# Side-chain replacements in a minibinder against a response regulatory domain

The target is a response regulatory domain-containing protein from Pseudomonadota.

Target sequence: MNKPLLLIVDDDALMVDLVSSIGEDAGFDICQTTNSEAFQQAWLTNPPRAIIMDIVMPGMDGMALLLWLSEQNCTTPIILMSGYAGKYLGLAEKLGTATGENIIGTLDKPFNIDKLEVLLEKALQVSES

Starting binder: SALEEVNLAIYLVTKLIGYTADPFNRSSSVKQRAAYKSVYEDAEEYKAELYERRKEVIAELNN

The predicted pose of the binder on its target:
Amino acid sequence: MNKPLLLIVDDDALMVDLVSSIGEDAGFDICQTTNSEAFQQAWLTNPPRAIIMDIVMPGMDGMALLLWLSEQNCTTPIILMSGYAGKYLGLAEKLGTATGENIIGTLDKPFNIDKLEVLLEKALQVSES
Amino acid sequence: SALEEVNLAIYLVTKLIGYTADPFNRSSSVKQRAAYKSVYEDAEEYKAELYERRKEVIAELNN
């Protein structure tokens, strides 16, 4: 059996490396991306088992990328991250859910590693389509 | 800075509001339209809070 693929998009390469290490420990193969174009290409090439997405990225509209996934009829579990404090992350989650995305949780950066591990385990419980 | 943070939040929530108000991007059932309306209302309320916060931040800078 091939390991489940975790697709990551975050423009902070150090954050990508940290999340990748946690994902590997949780049993995932990792695909790292740092911009919207790379993320979209990776999705189209090898659809993942789970997605981690930074919703606030410089030079890119993370909400637009999330809505792009809705246009792809994505049913993959999504974990949203943000380094921005306040209510934006919850609003983005609510809008993504309204468009049909399977958002299984959110993380504020800096995040609790245990919470990410729980969310990755939760992603593996979601039925594949 | 506090001003940069609140201005970023206003920018982000304003863009999000745009996604809820674009009926072409939201081909929609009654249930889906109700969900978009709920997000729109919550986002507008937050935007109003952010404008009030911005006034407070500006006042603090002028003291």

Every structure and every effect on binding described here comes from computation, not from experiment.

## Polar and nonpolar positions on both helices

What happens when the binder takes K15N in helix 1, along with Y36L and S38E in helix 2?

Result: The modelled interaction gets weaker. N15 gives up lysine's salt bridge to the target's D61, and L36 only grazes the target's L95, A98 and T99, where tyrosine rests firmly. E38 turns a hydrogen bond with the target's K94 into a salt bridge. The losses probably outweigh that gain, though the three effects cannot be separated.

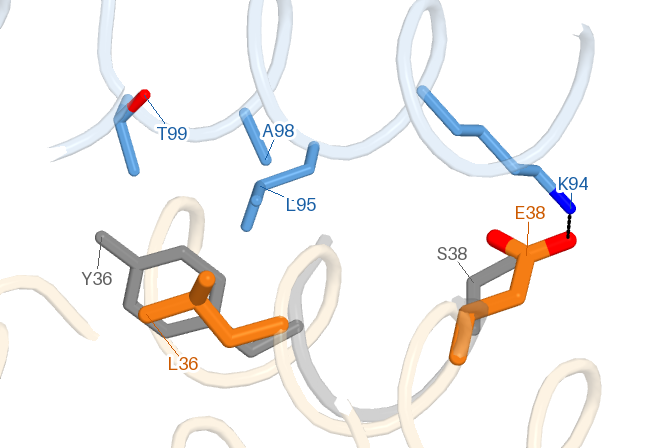
Y36L and S38E beside the target's K94, L95, A98 and T99, with old side chains gray, new ones orange and target residues blue. These views use one predicted model apiece and draw its polar contacts as dashes; the discussion ignores those that don't recur across predictions.

How does the starting binder respond to A9D and V13F in helix 1, combined with Y36V?

Result: The modelled interface deteriorates sharply. D9 adds a hydrogen bond to the target's Y84, and F13 reaches the target's K87, Y88 and L91, which valine touches lightly or not at all. However, V36 loses tyrosine's packing, and the binder's Y46 loses its hydrogen bond to the target's K87 backbone. New contacts evidently need not make a better design.

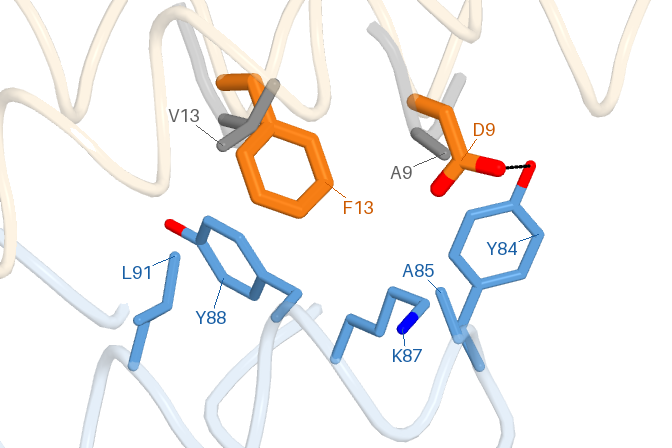
V13F and A9D near the target's Y84, K87, Y88 and L91.

## The surface around the target's Y88 and L91

What does an aromatic ring do in the middle of helix 1, with L16F?

Result: The replacement is predicted to be harmless, with no clear gain. Like leucine, F16 lies against the target's Y88, L91, A92 and L95, and it also reaches the target's M63. This greasy patch seems to accept either side chain. The starting binder remains the best design so far.

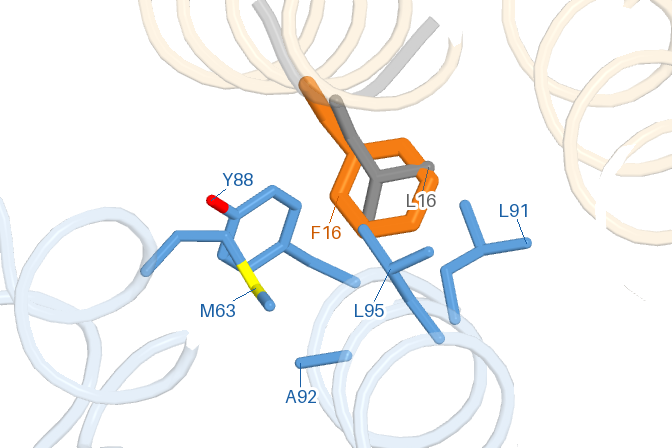
L16F among the target's M63, Y88, L91, A92 and L95.

And the same exchange one turn earlier, L12F?

Result: This binder is predicted to bind more weakly. F12 meets the same target residues as leucine, V56 and Y88, so the extra bulk finds no new partner. A rigid ring may fit this spot less well than a branched chain, but the contacts do not settle the cause.

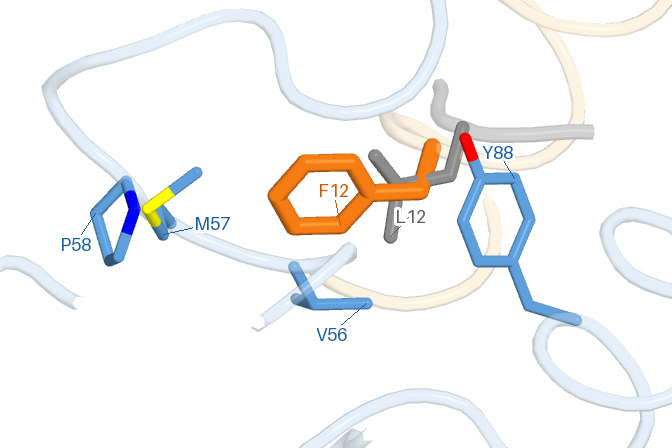
L12F with the target's V56, M57, P58 and Y88.

What follows from enlarging an alanine on helix 2, with A43F?

Result: The replacement is predicted to destabilize the complex severely. Alanine just brushes the target's L91, whereas F43 presses on both L91 and L95. Meanwhile the binder's L16 loses the target's L91 and A92, and its Y36 loses the target's T99. Although contacts form elsewhere, the ring appears to displace existing packing.

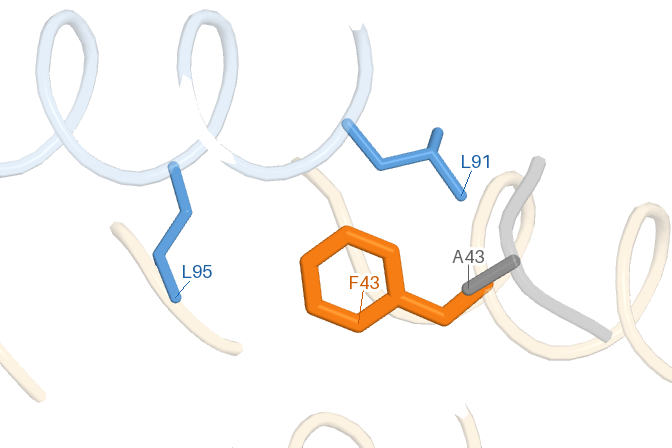
A43F next to the target's L91 and L95.

How does the binder fare with E5S in helix 1, plus Y46W and E49F in helix 2?

Result: The combination is predicted to be very harmful, and the model cannot place the binder reliably. In the starting design, E5 skims the target's Y84, Y46 packs against the target's K87 and L91 and hydrogen-bonds to the K87 backbone, and E49 forms a salt bridge with K87. Neither new ring can supply that charge pairing, but no single replacement can be blamed.

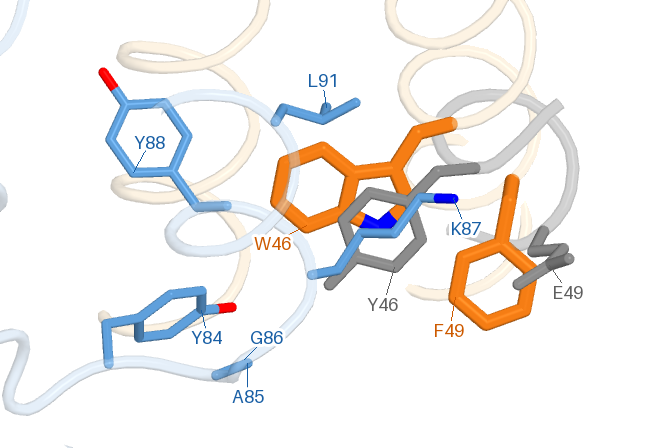
Y46W and E49F near the target's Y84, G86, K87, Y88 and L91.

What about tryptophan at binder position 43, A43W?

Result: The modelled interaction gets much weaker, with no dependable binding geometry to inspect. Together with A43F, this suggests that the space over the target's L91 suits a methyl group and is too tight for a ring.

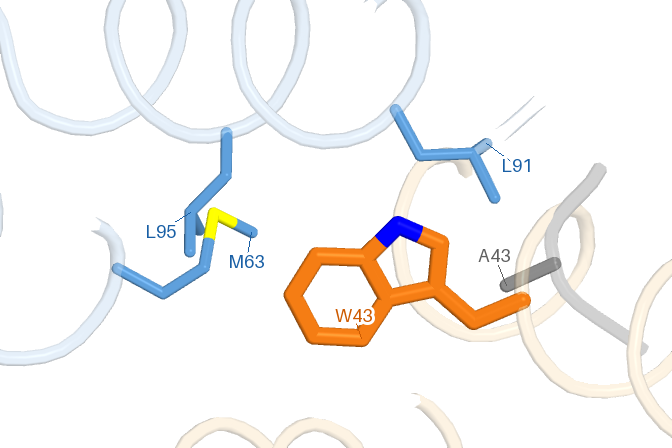
A43W with the target's M63, L91 and L95.

What does a positive charge do in helix 1, with V13R?

Result: Predicted binding is far weaker, and the binder's placement is again uncertain. Valine sits at the fringe of the target's Y88 and L91. Arginine would bring a long, charged chain to that largely nonpolar surface, close to the target's positive K87, which may explain the penalty. A light contact is no guarantee of spare room.

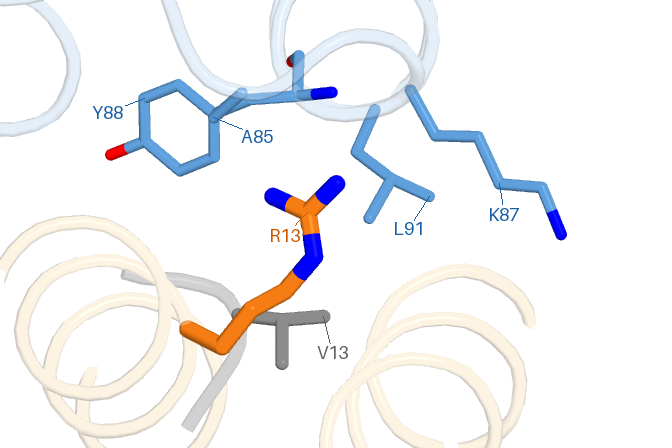
V13R near the target's A85, K87, Y88 and L91.

## Helix 1 and the target's loops at D61 and Y84

How does tyrosine compare with leucine in L12Y?

Result: The modelled interface deteriorates badly. Y12 keeps the target's V56 and Y88 and adds Y84, so the contacts offer no clear explanation. Both rings tried here fare worse than leucine, which points to shape, and the hydroxyl may be a further burden in nonpolar surroundings.

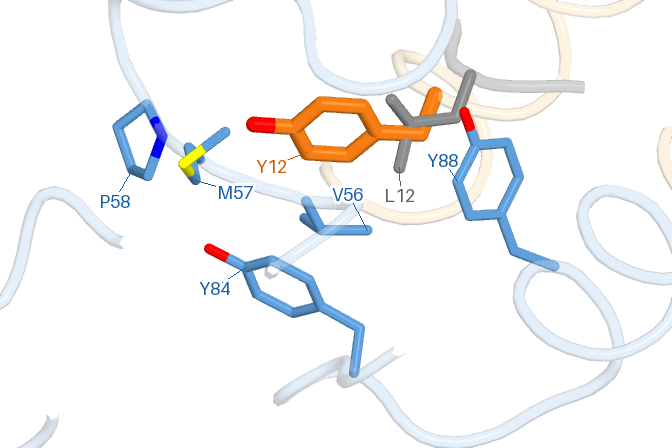
L12Y among the target's V56, M57, P58, Y84 and Y88.

What if L12Y comes together with E5D and Y19H?

Result: The set is predicted to be harmful relative to the starting binder, though less so than L12Y alone. Y12 now hydrogen-bonds to the target's M57 backbone, perhaps satisfying its hydroxyl. H19 preserves tyrosine's hydrogen bond to the target's D61 and its packing on D61, M63, A64 and L67. D5, like glutamate, hardly meets the target's Y84. The binder's K15 loses its salt bridge to D61, which may contribute to the drop.

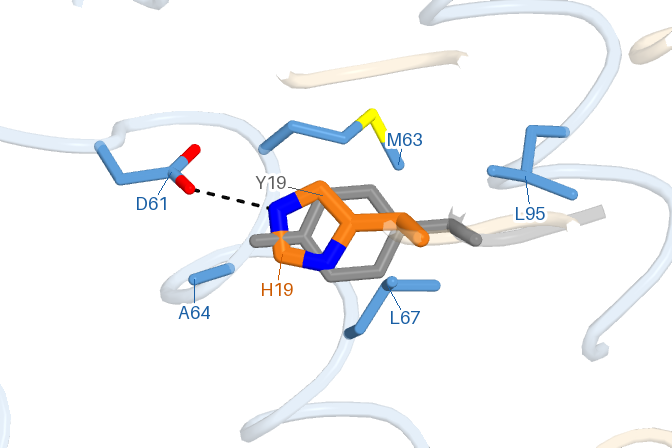
Y19H against the target's D61, M63, A64 and L67.

What comes of A9G in helix 1, S28T in the loop and V39I in helix 2?

Result: The modelled interaction gets stronger, and this becomes the best design so far, with all three replacements carried forward. Alanine's packing on the target's Y84 gives way to a hydrogen bond from the G9 backbone, and the binder's L8 now leans on Y84 too. Removing the methyl may let the helix approach more closely. I39 covers the target's K94 and L95 as valine does, with slightly more nonpolar bulk, while position 28 makes no lasting contact either way. The gain belongs to the set, and it comes despite the loss of the binder's S38 hydrogen bond to K94.

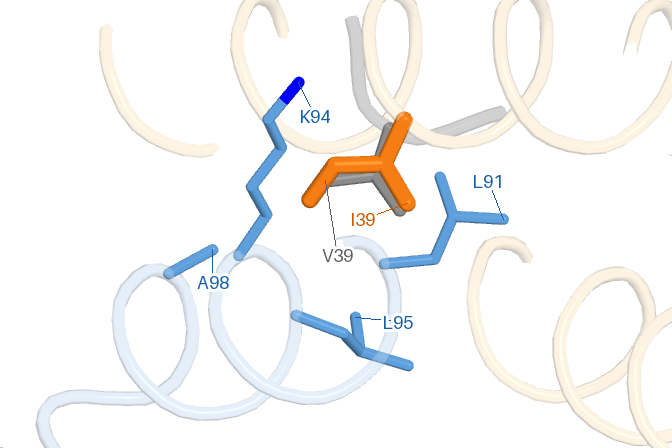
V39I beside the target's L91, K94, L95 and A98.

On this new background, what does K15N do by itself?

Result: It is predicted to destabilize the complex strongly. The salt bridge to the target's D61 becomes a hydrogen bond from a shorter, neutral side chain. The binder's E5 and G9 also lose their backbone hydrogen bonds to the target's Y84, and L8 loses its packing there. Lysine's charge and reach seem to help seat this stretch of helix, consistent with the earlier step containing K15N.

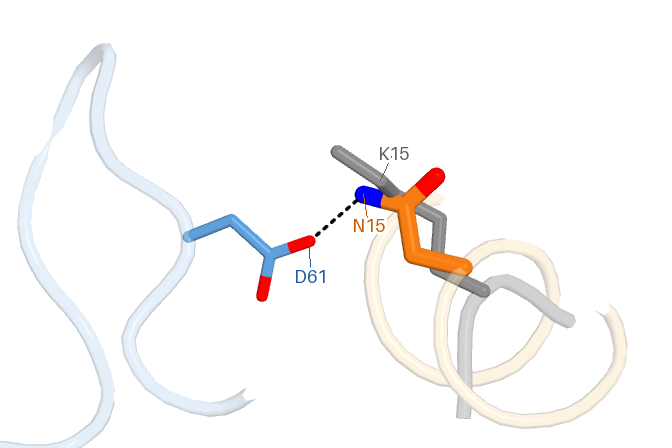
K15N and the target's D61.

How do E5T, L16Y and Y46F act together?

Result: The binder is predicted to bind much more weakly, and no trustworthy arrangement emerges. In the best design so far, E5 rests on the target's Y84, L16 occupies the greasy patch, and Y46 hydrogen-bonds to the target's K87 backbone. Y16 would bring a hydroxyl into the patch, while F46 lacks the hydroxyl for that bond. Either could be costly, but this step isolates neither from E5T.

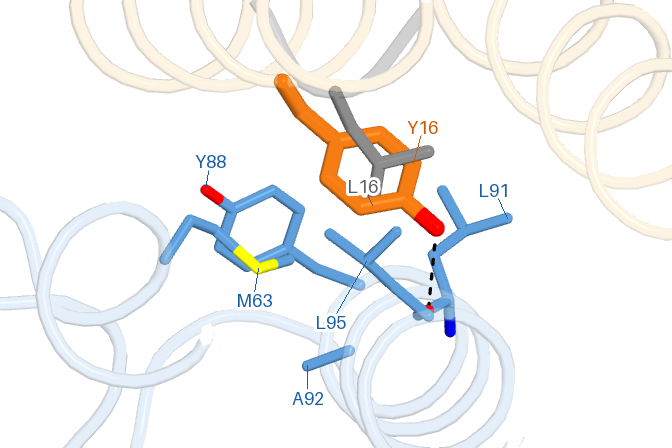
L16Y among the target's M63, Y88, L91, A92 and L95.

## The edge near the target's A98 and T99

What is the effect of removing a side chain from helix 2, with Q32G?

Result: The modelled interaction gets weaker. Glutamine hydrogen-bonds to the backbone of the target's A98, whereas glycine makes no stable contact. The missing bond is a likely cause, and glycine's flexibility may also loosen the helix.

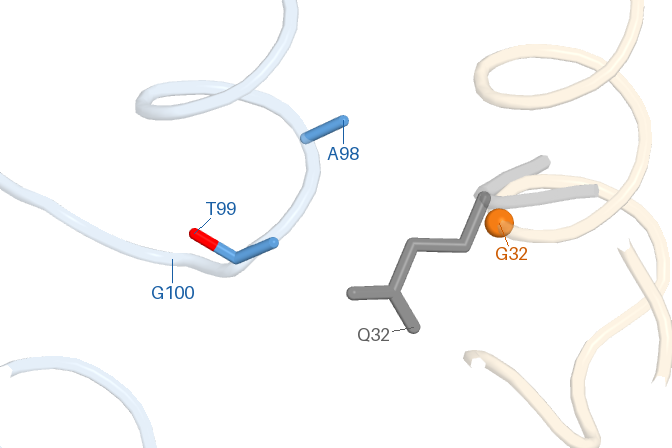
Q32G near the target's A98, T99 and G100.

What does N25F, toward the end of helix 1, change?

Result: The modelled interaction stays about the same, and the replacement is not kept. Asparagine only just reaches the target's T99, and phenylalanine finds no consistent partner. A nonpolar ring presumably offers little when it has no surface to cover.

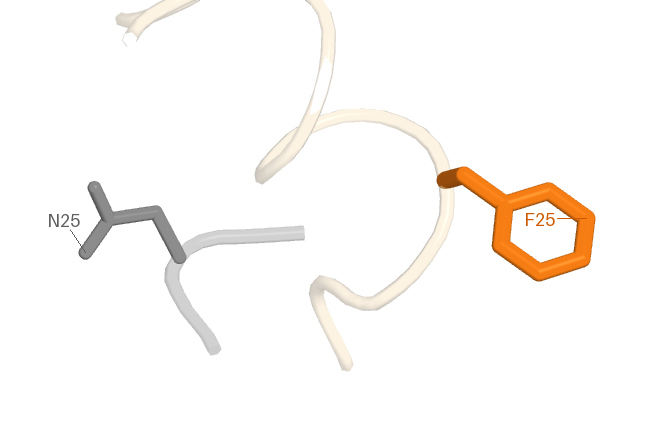
N25F, with the old binder overlaid on the new pose and no target residue near enough to draw.

And P23L, two residues earlier in the same helix?

Result: The replacement is predicted to stabilize the complex greatly, and it is kept. Proline has no persistent contact with the target, whereas L23 nestles against the target's L67, L95 and T99. Leucine probably extends the nonpolar core over this surface, and it restores a backbone NH that may steady the helix. The binder's L16 loses the target's A92, as in many weaker variants, so that contact is a poor guide to outcome.

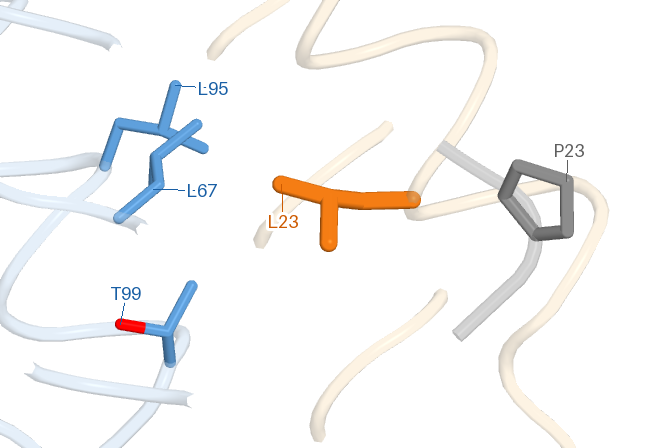
P23L with the target's L67, L95 and T99, the old binder overlaid on the new pose.

## What the target wants from a binder

The best design overall carries A9G, P23L, S28T and V39I. It is predicted to bind far more tightly than the starting binder, and its interface is modelled with confidence.

Final binder: SALEEVNLGIYLVTKLIGYTADLFNRSTSVKQRAAYKSIYEDAEEYKAELYERRKEVIAELNN

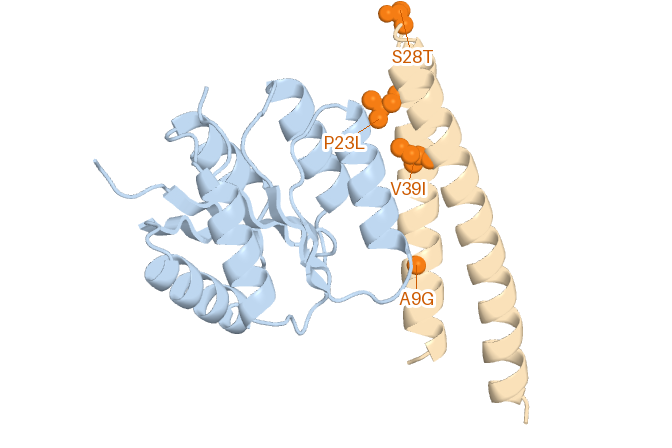
The whole final complex, with the target pale blue, the binder pale orange and side chains that differ from the start as orange spheres.

The predictions favor a nonpolar core of well-fitted side chains. The binder's L12 covers the target's V56 and Y88, leucine or phenylalanine at 16 covers Y88, L91 and L95, and L23, the clearest single gain, covers L67, L95 and T99. The binder's Y19, Y36 and Y46 add broad aromatic surfaces. G9 against the target's Y84 and I39 against K94 and L95 are supported only as part of a combination.

Around the core, the predictions favor keeping the binder's K15 paired with the target's D61, and its Q32 reaching the A98 backbone. The best design also retains salt bridges from its D42 and E49 to the target's K94 and K87, though neither is tested alone.

On the binder, the predictions argue against rings at 12 and 43, arginine at 13, and shortening 15 or 32, while added bulk at 25 brings nothing. Larger side chains appear to pay only where they meet open target surface without crowding their neighbors.